# A nanobody at the strand edge of ribosomal protein L7Ae

Target, ribosomal protein L7Ae from Bacillaceae: MTASFLSFLGLAARAGRVKTGDDTVLKEMRKGSLHLVIIASDASPNTQKKFRDKSSYYHVPMLIAKDRDSLGQAIGKHSRVIVGVTDKGFANKLISMLDD

Starting nanobody: QVQLVESVGGLVQPGDSLRLSCAASGPTFSDYDMAWFRQVPGKEREFVSHILPTGSIKYADSVEGRFTISRDSAKRTVYLQMNTLAPEDTAAYYCAAGNLFYDMNIGKFIYDSWGQGTLVTVSS

The two are predicted to dock like this:
């Protein structure tokens, strides 16, 4: 994954458009306020399946990131397993970078 | 969960054109990333093209310039216009749909739903 993706995710976090944590991200997803969910590949199989099922149900794009340390560092935090983007514009830009 | 039905393929001559369509059932067609894959028997399924909900389009190098993907949201249909067909394009063509599931570790979109496939034969 390119450094520009993680840098832009950091920008979204500084803009207050990122949520973390299982319950918080699911709440935003159910409300229709979540536009991208990012799960670390070293999350448990149960966590990955849970979010795959929920993201499919609520039609929220899902990305598997390399690991929890990379994901947490990108948003200026300790390791994070689950990150959600709550702004459509930031989410769409991040998604567009996946084709690069 | 989403059901995909490809149009009938065909037998064509080199240089011909053929248009495939794939009708999708489901409430949120415009939210799906839609893709075409193809497979020659005995080989791995090969990416051909995709169109994302953002409008982003990608083609495999082997088809770029000859094939065009498009979608019609009103008809819930994705199309593959195949021009300048060559014998190397002979394959079963599959429509696929996903909910923008991307795995950074393998660098690929993952698709949940697949059509049954339709055979395109370009005579030699």
């Amino acid at each position: 994954m390119t450094a520009s993706f993680l840098s832009f995710l950091g920008l979204a976090a500084r803009a207050g458009r990122v949520k973390t944590g299982d319950d918080t991200v699911l709440k935003e997803m159910r409300k229709g306020s979540l536009h991208l969910v990012i799960i670390a590949s070293d999350a448990s199989p149960n966590t990955q399946k849970k979010f795959r099922d929920k993201s499919s149900y609520y039609h929220v794009p899902m990305l598997i990131a390399k690991d929890r340390d990379s994901l947490g560092q990108a948003i200026g935090k300790h390791s994070r397993v689950i990150v959600g983007v709550t702004d459509k514009g930031f989410a769409n830009k991040l998604i567009s970078m996946l084709d690069d | 969960q989403v059901q995909l039905v490809e149009s009938v393929g065909g037998l064509v001559q080199p240089g011909d054109s053929l248009r495939l369509s794939c009708a999708a059932s489901g409430p949120t067609f415009s939210d799906y990333d839609m893709a075409w894959f193809r497979q020659v028997p005995g080989k791995e399924r090969e990416f051909v093209s995709h169109i994302l909900p953002t409008g982003s389009i990608k083609y495999a190098d082997s088809v770029e310039g000859r094939f065009t993907i498009s979608r019609d949201s009103a008809k819930r249909t994705v199309y593959l216009q195949m021009n300048t067909l060559a014998p190397e394009d002979t394959a079963a063509y599959y429509c696929a749909a996903g909910n923008l599931f991307y795995d950074m570790n393998i660098g690929k979109f993952i698709y949940d739903s697949w059509g049954q496939g339709t055979l395109v034969t370009v005579s030699s």

The site centres on a target strand, Met62 to Ala65, whose backbone pairs with the binder's CDR3 loop. Around it lie the target's His59 loop and helices bearing Phe5, Arg52 and Asn92 to Asp99. Numbering is sequential along each chain, with no antibody scheme. All structures and outcomes here come from a structural model and are likely but unverified predictions.

## The central strand and the His59 loop

Binder Leu100 rests against target Pro61 and Ile95, and binder Phe109 against target Leu98. What does Leu100→Val + Phe109→Val do?

Prediction: Computed binding goes down sharply from the start, and no reliable pose emerges. The smaller valines may leave hydrophobic surface uncovered.

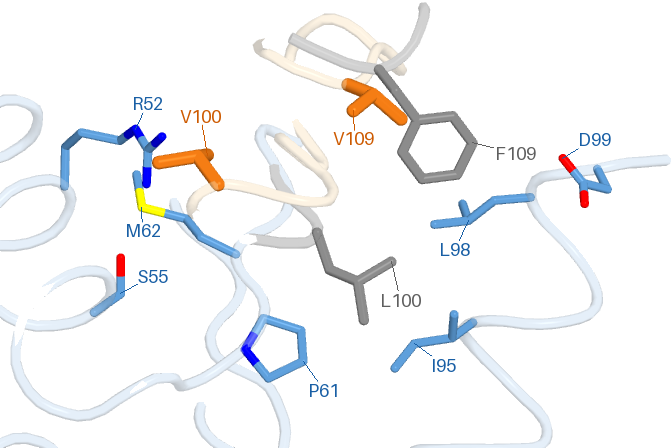
Leu100→Val + Phe109→Val overlaid on the earlier pose near Pro61, Ile95 and Leu98, with old side chains gray, new ones orange and target residues blue. In every panel, a dashed line is a polar contact in that particular model; the text follows the consensus of the predictions, so the two can differ.

Binder Asp31 only grazes target His59, and binder Pro53 has no lasting contact. How does Asp31→Tyr + Pro53→His fare?

Prediction: Predicted affinity rises, making this the running best. Tyr31 lies against target His59, His53 meets target Pro61, and binder Asn99 gains contact with target Ser56. Either new ring may help by covering the loop.

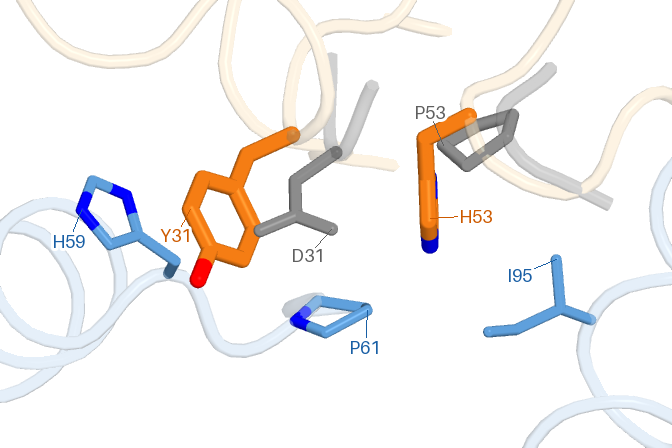
Asp31→Tyr + Pro53→His beside target His59 and Pro61.

Binder Asn99 now touches target Ser56 and His59 and hydrogen-bonds to the Val60 backbone, while binder Phe101 covers target Arg52, Met62 and Ile64. What follows from Asn99→Arg + Phe101→Ile?

Prediction: Predicted affinity falls steeply. Arg99 keeps only target Ser56, Ile101 scarcely reaches the strand, and binder Asp112 loses its salt bridge to target Arg52. Lost packing and added positive charge may both contribute.

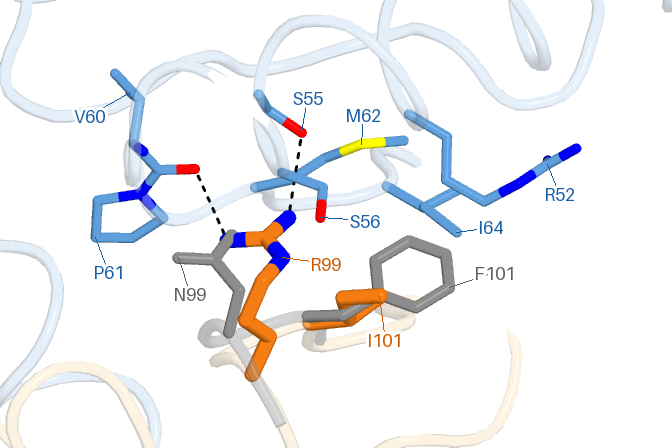
Asn99→Arg + Phe101→Ile near target Arg52, Ser56 and Met62.

What about Phe101→Leu alone, over the same target Arg52, Met62 and Ile64?

Prediction: Computed binding goes down. Leucine reaches the same partners, though binder Asn99 loses target Ser56. In this design, a flat ring may cover the patch better.

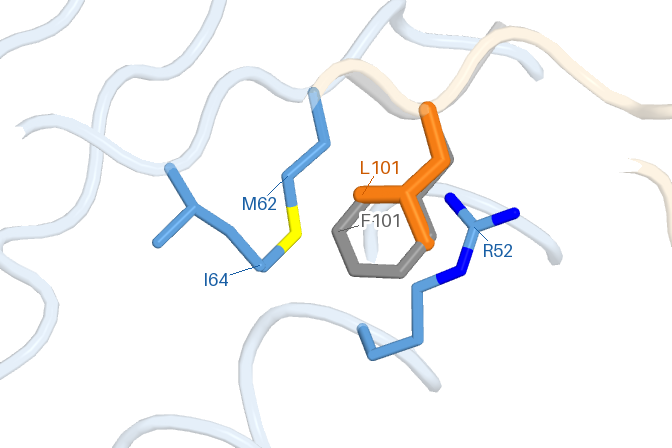
Phe101→Leu beside target Arg52, Met62 and Ile64.

Binder Thr28 touches target His59, and binder Asp103 touches target Ile64. What happens with Thr28→His + Asp103→Gly?

Prediction: There is a large fall in predicted affinity, with no dependable pose. Glycine may loosen the paired strand, or histidine may crowd the target's loop.

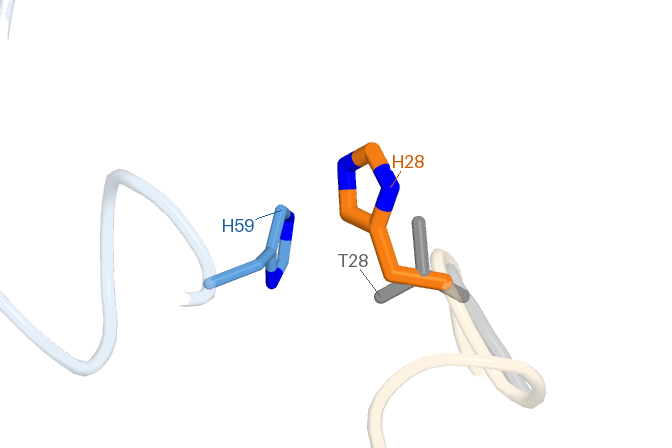
Thr28→His overlaid on the earlier pose near target His59.

Binder Tyr102 pairs with the target backbone at Met62 and Ile64 and contacts Leu63 and Leu98, while binder Asn99 bonds to target Val60. How does Asn99→His + Tyr102→Ala compare?

Prediction: Computed binding goes far down. His99 hydrogen-bonds to target His59 instead. Ala102 retains the backbone pairing but loses the packing, suggesting that pairing alone is insufficient.

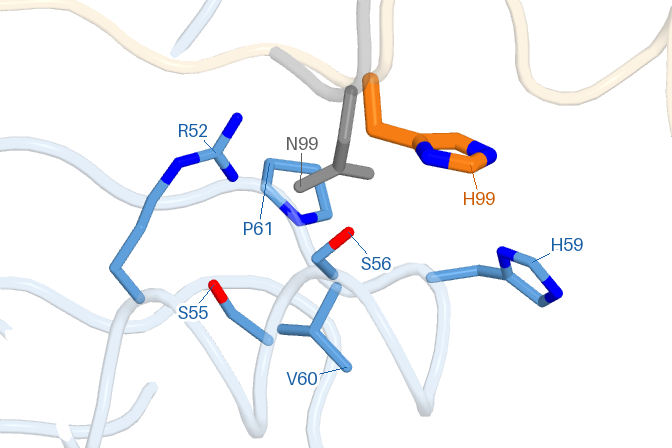
Asn99→His among target Ser56, His59 and Val60.

What does Tyr102→Ile do by itself, where tyrosine meets target Leu63 and Leu98?

Prediction: Predicted affinity falls heavily, and the binder cannot be placed with confidence. Hydrophobicity alone seems inadequate, so the ring's reach or shape probably matters.

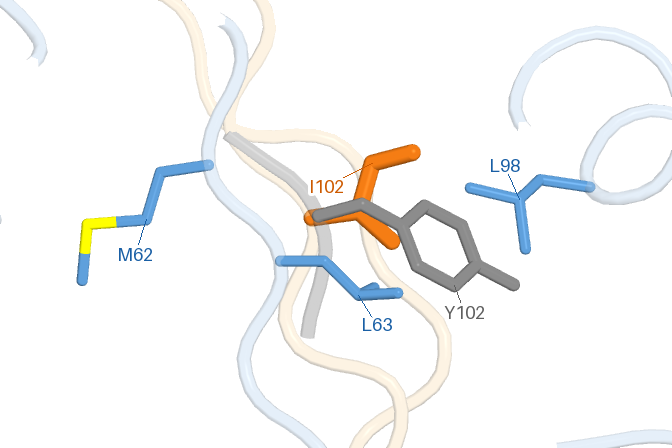
Tyr102→Ile near target Met62, Leu63 and Leu98.

## The terminal helix and its neighbours

Binder Ser56 hydrogen-bonds to target Asp99, and binder Asn99 to the target's Val60 backbone. What comes of Ser56→Thr + Asn99→Phe?

Prediction: Computed binding goes down. Phe99 still touches target Ser56 and His59, but both hydrogen bonds disappear, as does that between binder His50 and target Asp99. New contacts to that aspartate, including a salt bridge from binder Lys58, apparently do not compensate.

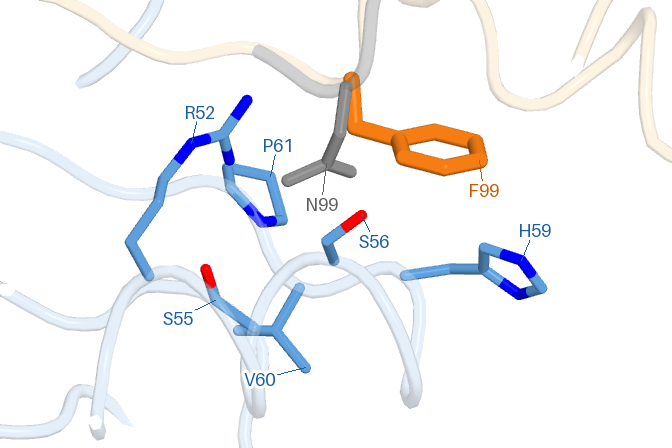
Asn99→Phe beside target Ser56, His59 and Val60.

Binder Tyr31 leans on target His59, and binder Leu100 on target Pro61 and Ile95. How does Tyr31→Gln + Leu100→Met fare?

Prediction: Predicted affinity falls. Both positions keep their partners, and Met100 also reaches target Leu98, which binder Phe109 loses. Methionine may displace its neighbour, or glutamine may cover less than the ring.

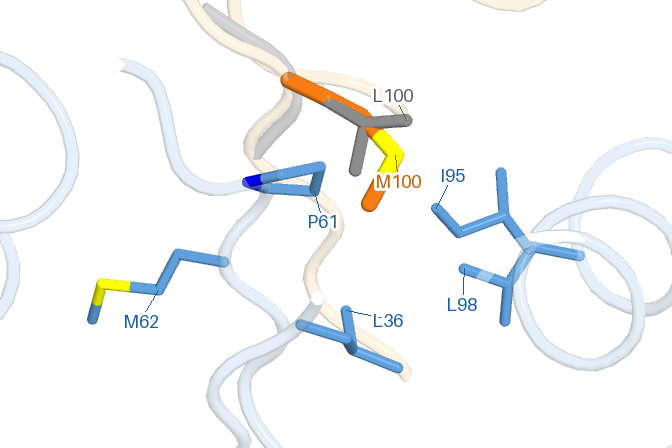
Leu100→Met among target Pro61, Ile95 and Leu98.

Binder Leu52 brushes target Ile95 and Asp99, and binder Ser56 bonds to that aspartate. What does Leu52→Asp + Ser56→Ile do?

Prediction: Computed binding goes down greatly. Ile56 meets target Ser96, but binder His50 and Lys58 let go of target Asp99 as contacts rearrange. Repulsion between the aspartates is a plausible cause.

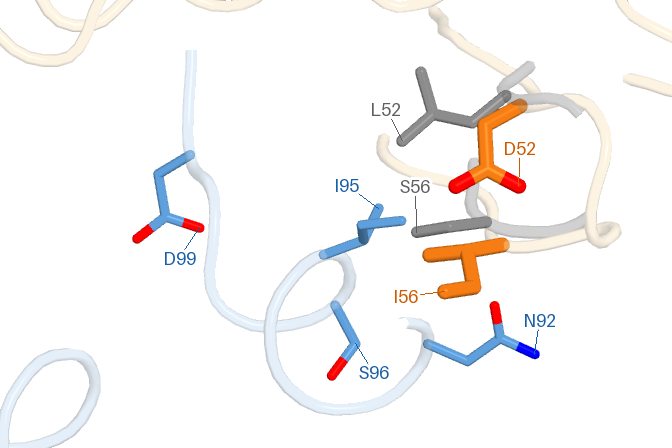
Leu52→Asp + Ser56→Ile near target Ile95, Ser96 and Asp99.

Binder His53 and Leu100 share target Pro61, and the leucine also touches target Ile95. What follows from His53→Tyr + Leu100→Met?

Prediction: The design's predicted affinity falls. Tyr53 makes only glancing contact, Met100 misses target Ile95, and binder Asn99 loses its bond to target Val60. Binder Phe109 again leaves target Leu98, hinting that methionine disturbs nearby packing.

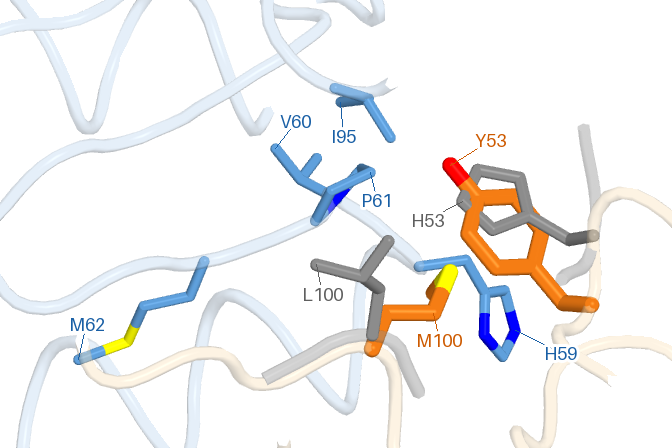
His53→Tyr + Leu100→Met beside target Pro61 and Ile95.

Binder Asn105 skims target Ser41 and Ile64 to Lys66, while binder Leu100 sits on target Pro61 and Ile95. What about Leu100→Ile + Asn105→Glu?

Prediction: Computed binding goes down sharply. Ile100 keeps leucine's partners, Glu105 touches target Lys66, and binder Thr28 loses target His59. These modest shifts do not explain so large a drop.

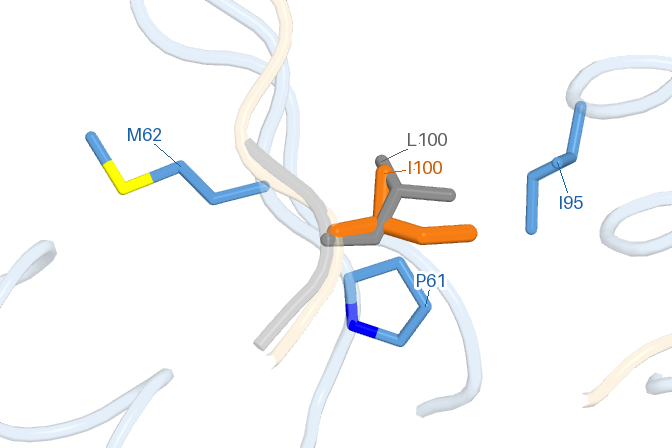
Leu100→Ile near target Pro61, Met62 and Ile95.

Binder Leu100 and Tyr102 together cover target Pro61, Leu63, Ile95 and Leu98. How does Leu100→Glu + Tyr102→Met compare?

Prediction: Predicted affinity falls a long way, leaving no trustworthy pose. Burying a charge and removing the ring are both probably costly.

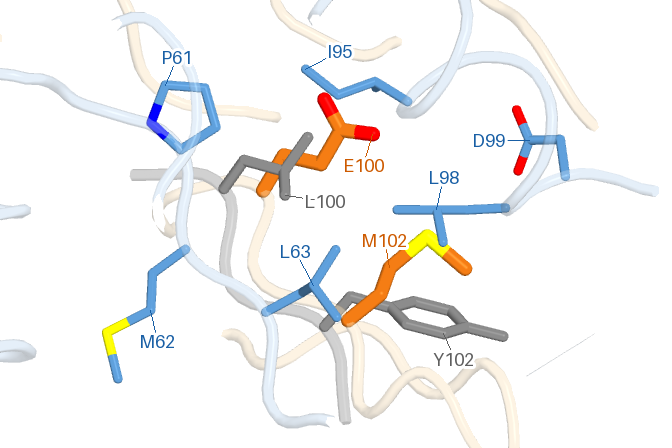
Leu100→Glu + Tyr102→Met overlaid on the earlier pose near target Pro61, Leu63 and Leu98.

Binder Met104 touches target Met1, Phe5 and Leu63 to Ala65, and binder Phe109 touches target Leu98. What happens with Met104→Phe + Phe109→Tyr?

Prediction: Computed binding goes up, and this design becomes the running best. Phe104 covers target Met1, Phe5, Leu63 and Leu98, keeping its backbone bond to Ile64. Tyr109 retains target Leu98 and adds a hydrogen bond to Asp99. Binder Ser56 loses its own bond there, and binder His53 leaves target Pro61, but the new ring, the hydroxyl or both seem to outweigh this.

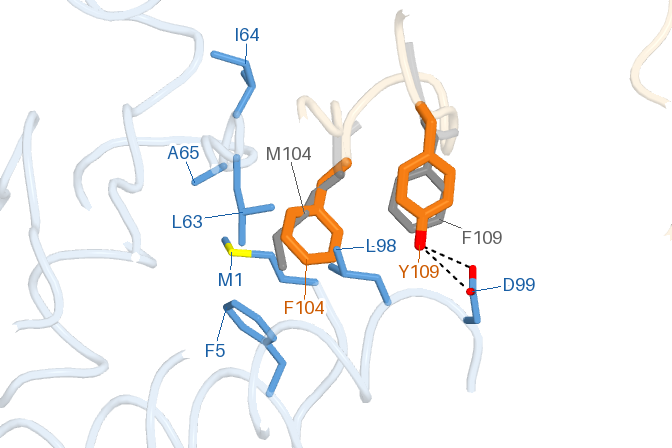
Met104→Phe + Phe109→Tyr among target Phe5, Leu63, Leu98 and Asp99.

## The CDR3 strand and the CDR2 rim

Binder Phe101 lies over target Arg52, Met62 and Ile64. What does Phe101→Pro do?

Prediction: Predicted affinity falls steeply, without a credible pose. Proline removes the ring and probably distorts the backbone that pairs with the target.

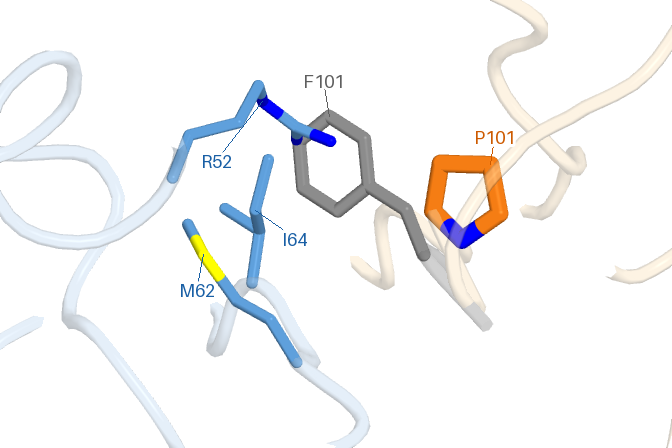
Phe101→Pro near target Arg52, Met62 and Ile64.

Binder Thr54 grazes target Asn92 and Ile95, while binder Tyr109 holds target Leu98 and Asp99. How does Thr54→Ile + Tyr109→Asn fare?

Prediction: Computed binding goes far down. Ile54 meets target Asn92, but Asn109 has no stable contact, and binder His50 loses its bond to target Asp99. Asparagine is probably too short to replace tyrosine.

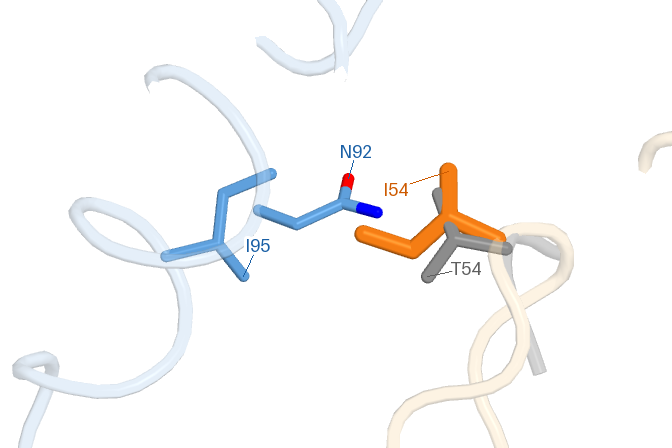
Thr54→Ile near target Asn92 and Ile95, with the old binder overlaid on the new pose.

Binder Ser56 now only brushes target Asp99, while binder Leu100 touches target Pro61 and pairs with Met62. What comes of Ser56→Tyr + Leu100→Gly?

Prediction: A large fall in predicted affinity follows, and the pose is uncertain. Glycine may leave a cavity and slacken the strand, though the bulky tyrosine could also interfere.

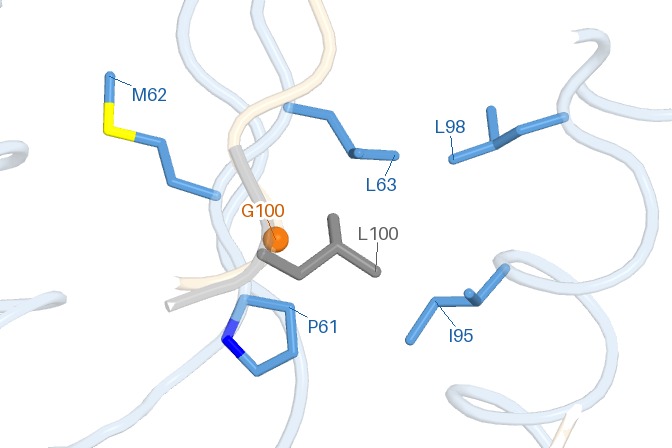
Leu100→Gly beside target Pro61, Met62 and Ile95.

What does Thr54→Ile do alone, where threonine scarcely reaches target Asn92 and Ile95?

Prediction: Predicted affinity rises, and the substitution joins the running best. Ile54 settles against target Asn92, Ile95 and Ser96, probably burying more of the helix. This points to Tyr109→Asn as the problem in the earlier pair.

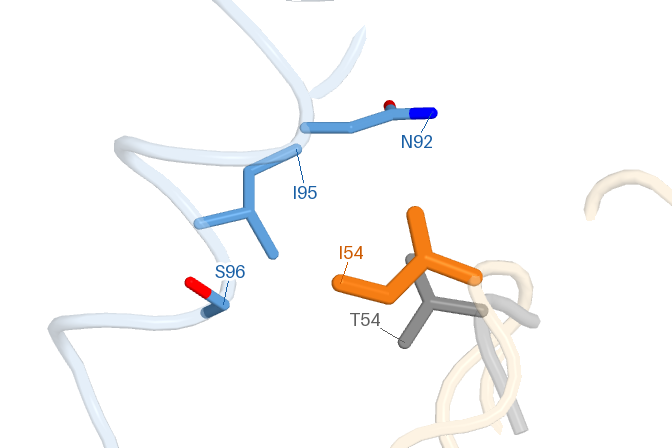
Thr54→Ile beside target Asn92, Ile95 and Ser96.

Binder Ile57 has no regular partner, and binder Phe101 still covers target Arg52, Met62 and Ile64. How does Ile57→Thr + Phe101→Leu compare?

Prediction: Computed binding is about unchanged, so the running best stands. Thr57 makes no lasting contact, and Leu101 keeps target Met62 and Ile64 but loses Arg52. The contacts do not explain why leucine is tolerated here and not earlier.

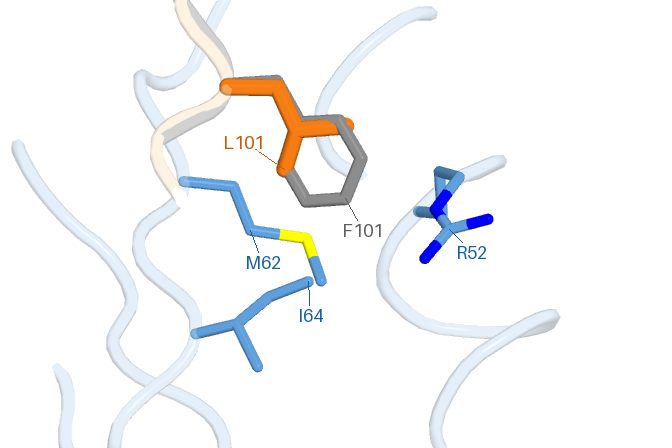
Phe101→Leu near target Arg52, Met62 and Ile64.

## The whole interface

The best design carries Asp31→Tyr + Pro53→His + Thr54→Ile + Met104→Phe + Phe109→Tyr. Its predicted affinity is far above the start's, and its interface is modelled with confidence.

Final sequence: QVQLVESVGGLVQPGDSLRLSCAASGPTFSYYDMAWFRQVPGKEREFVSHILHIGSIKYADSVEGRFTISRDSAKRTVYLQMNTLAPEDTAAYYCAAGNLFYDFNIGKYIYDSWGQGTLVTVSS

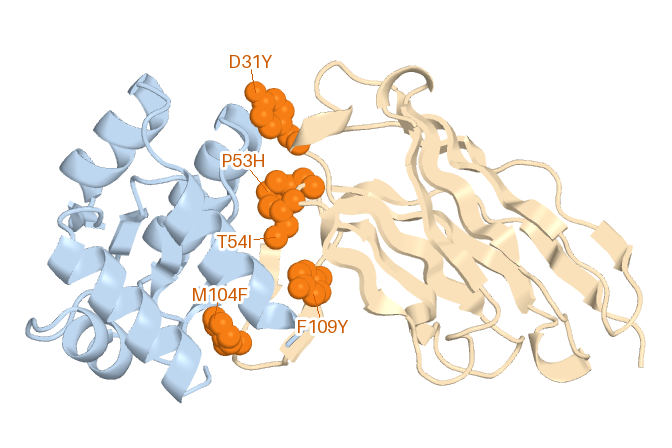
The final complex, with the target pale blue, the binder pale orange and side chains changed from the start as orange spheres.

The predictions favor a CDR3 strand whose positions 100, 102 and 104 pair with the target backbone at Met62 and Ile64. Along it, they prefer leucine at 100, phenylalanine at 101 (leucine is sometimes tolerated) and tyrosine at 102. Phenylalanine at 104 and tyrosine at 109, favored as a pair, cover the hydrophobic patch around target Leu98 and bond to Asp99.

At the rim, the predictions favor binder Ile54 against the terminal helix, Tyr31 together with His53, and hydrogen bonds from binder Asn99 and His50. The preferences for Asn99 and Leu100 rest only on paired substitutions. Changes to avoid appear to be proline or glycine in the strand, loss of the rings at binder positions 102 and 109, and acidic side chains facing hydrophobic surface or target Asp99.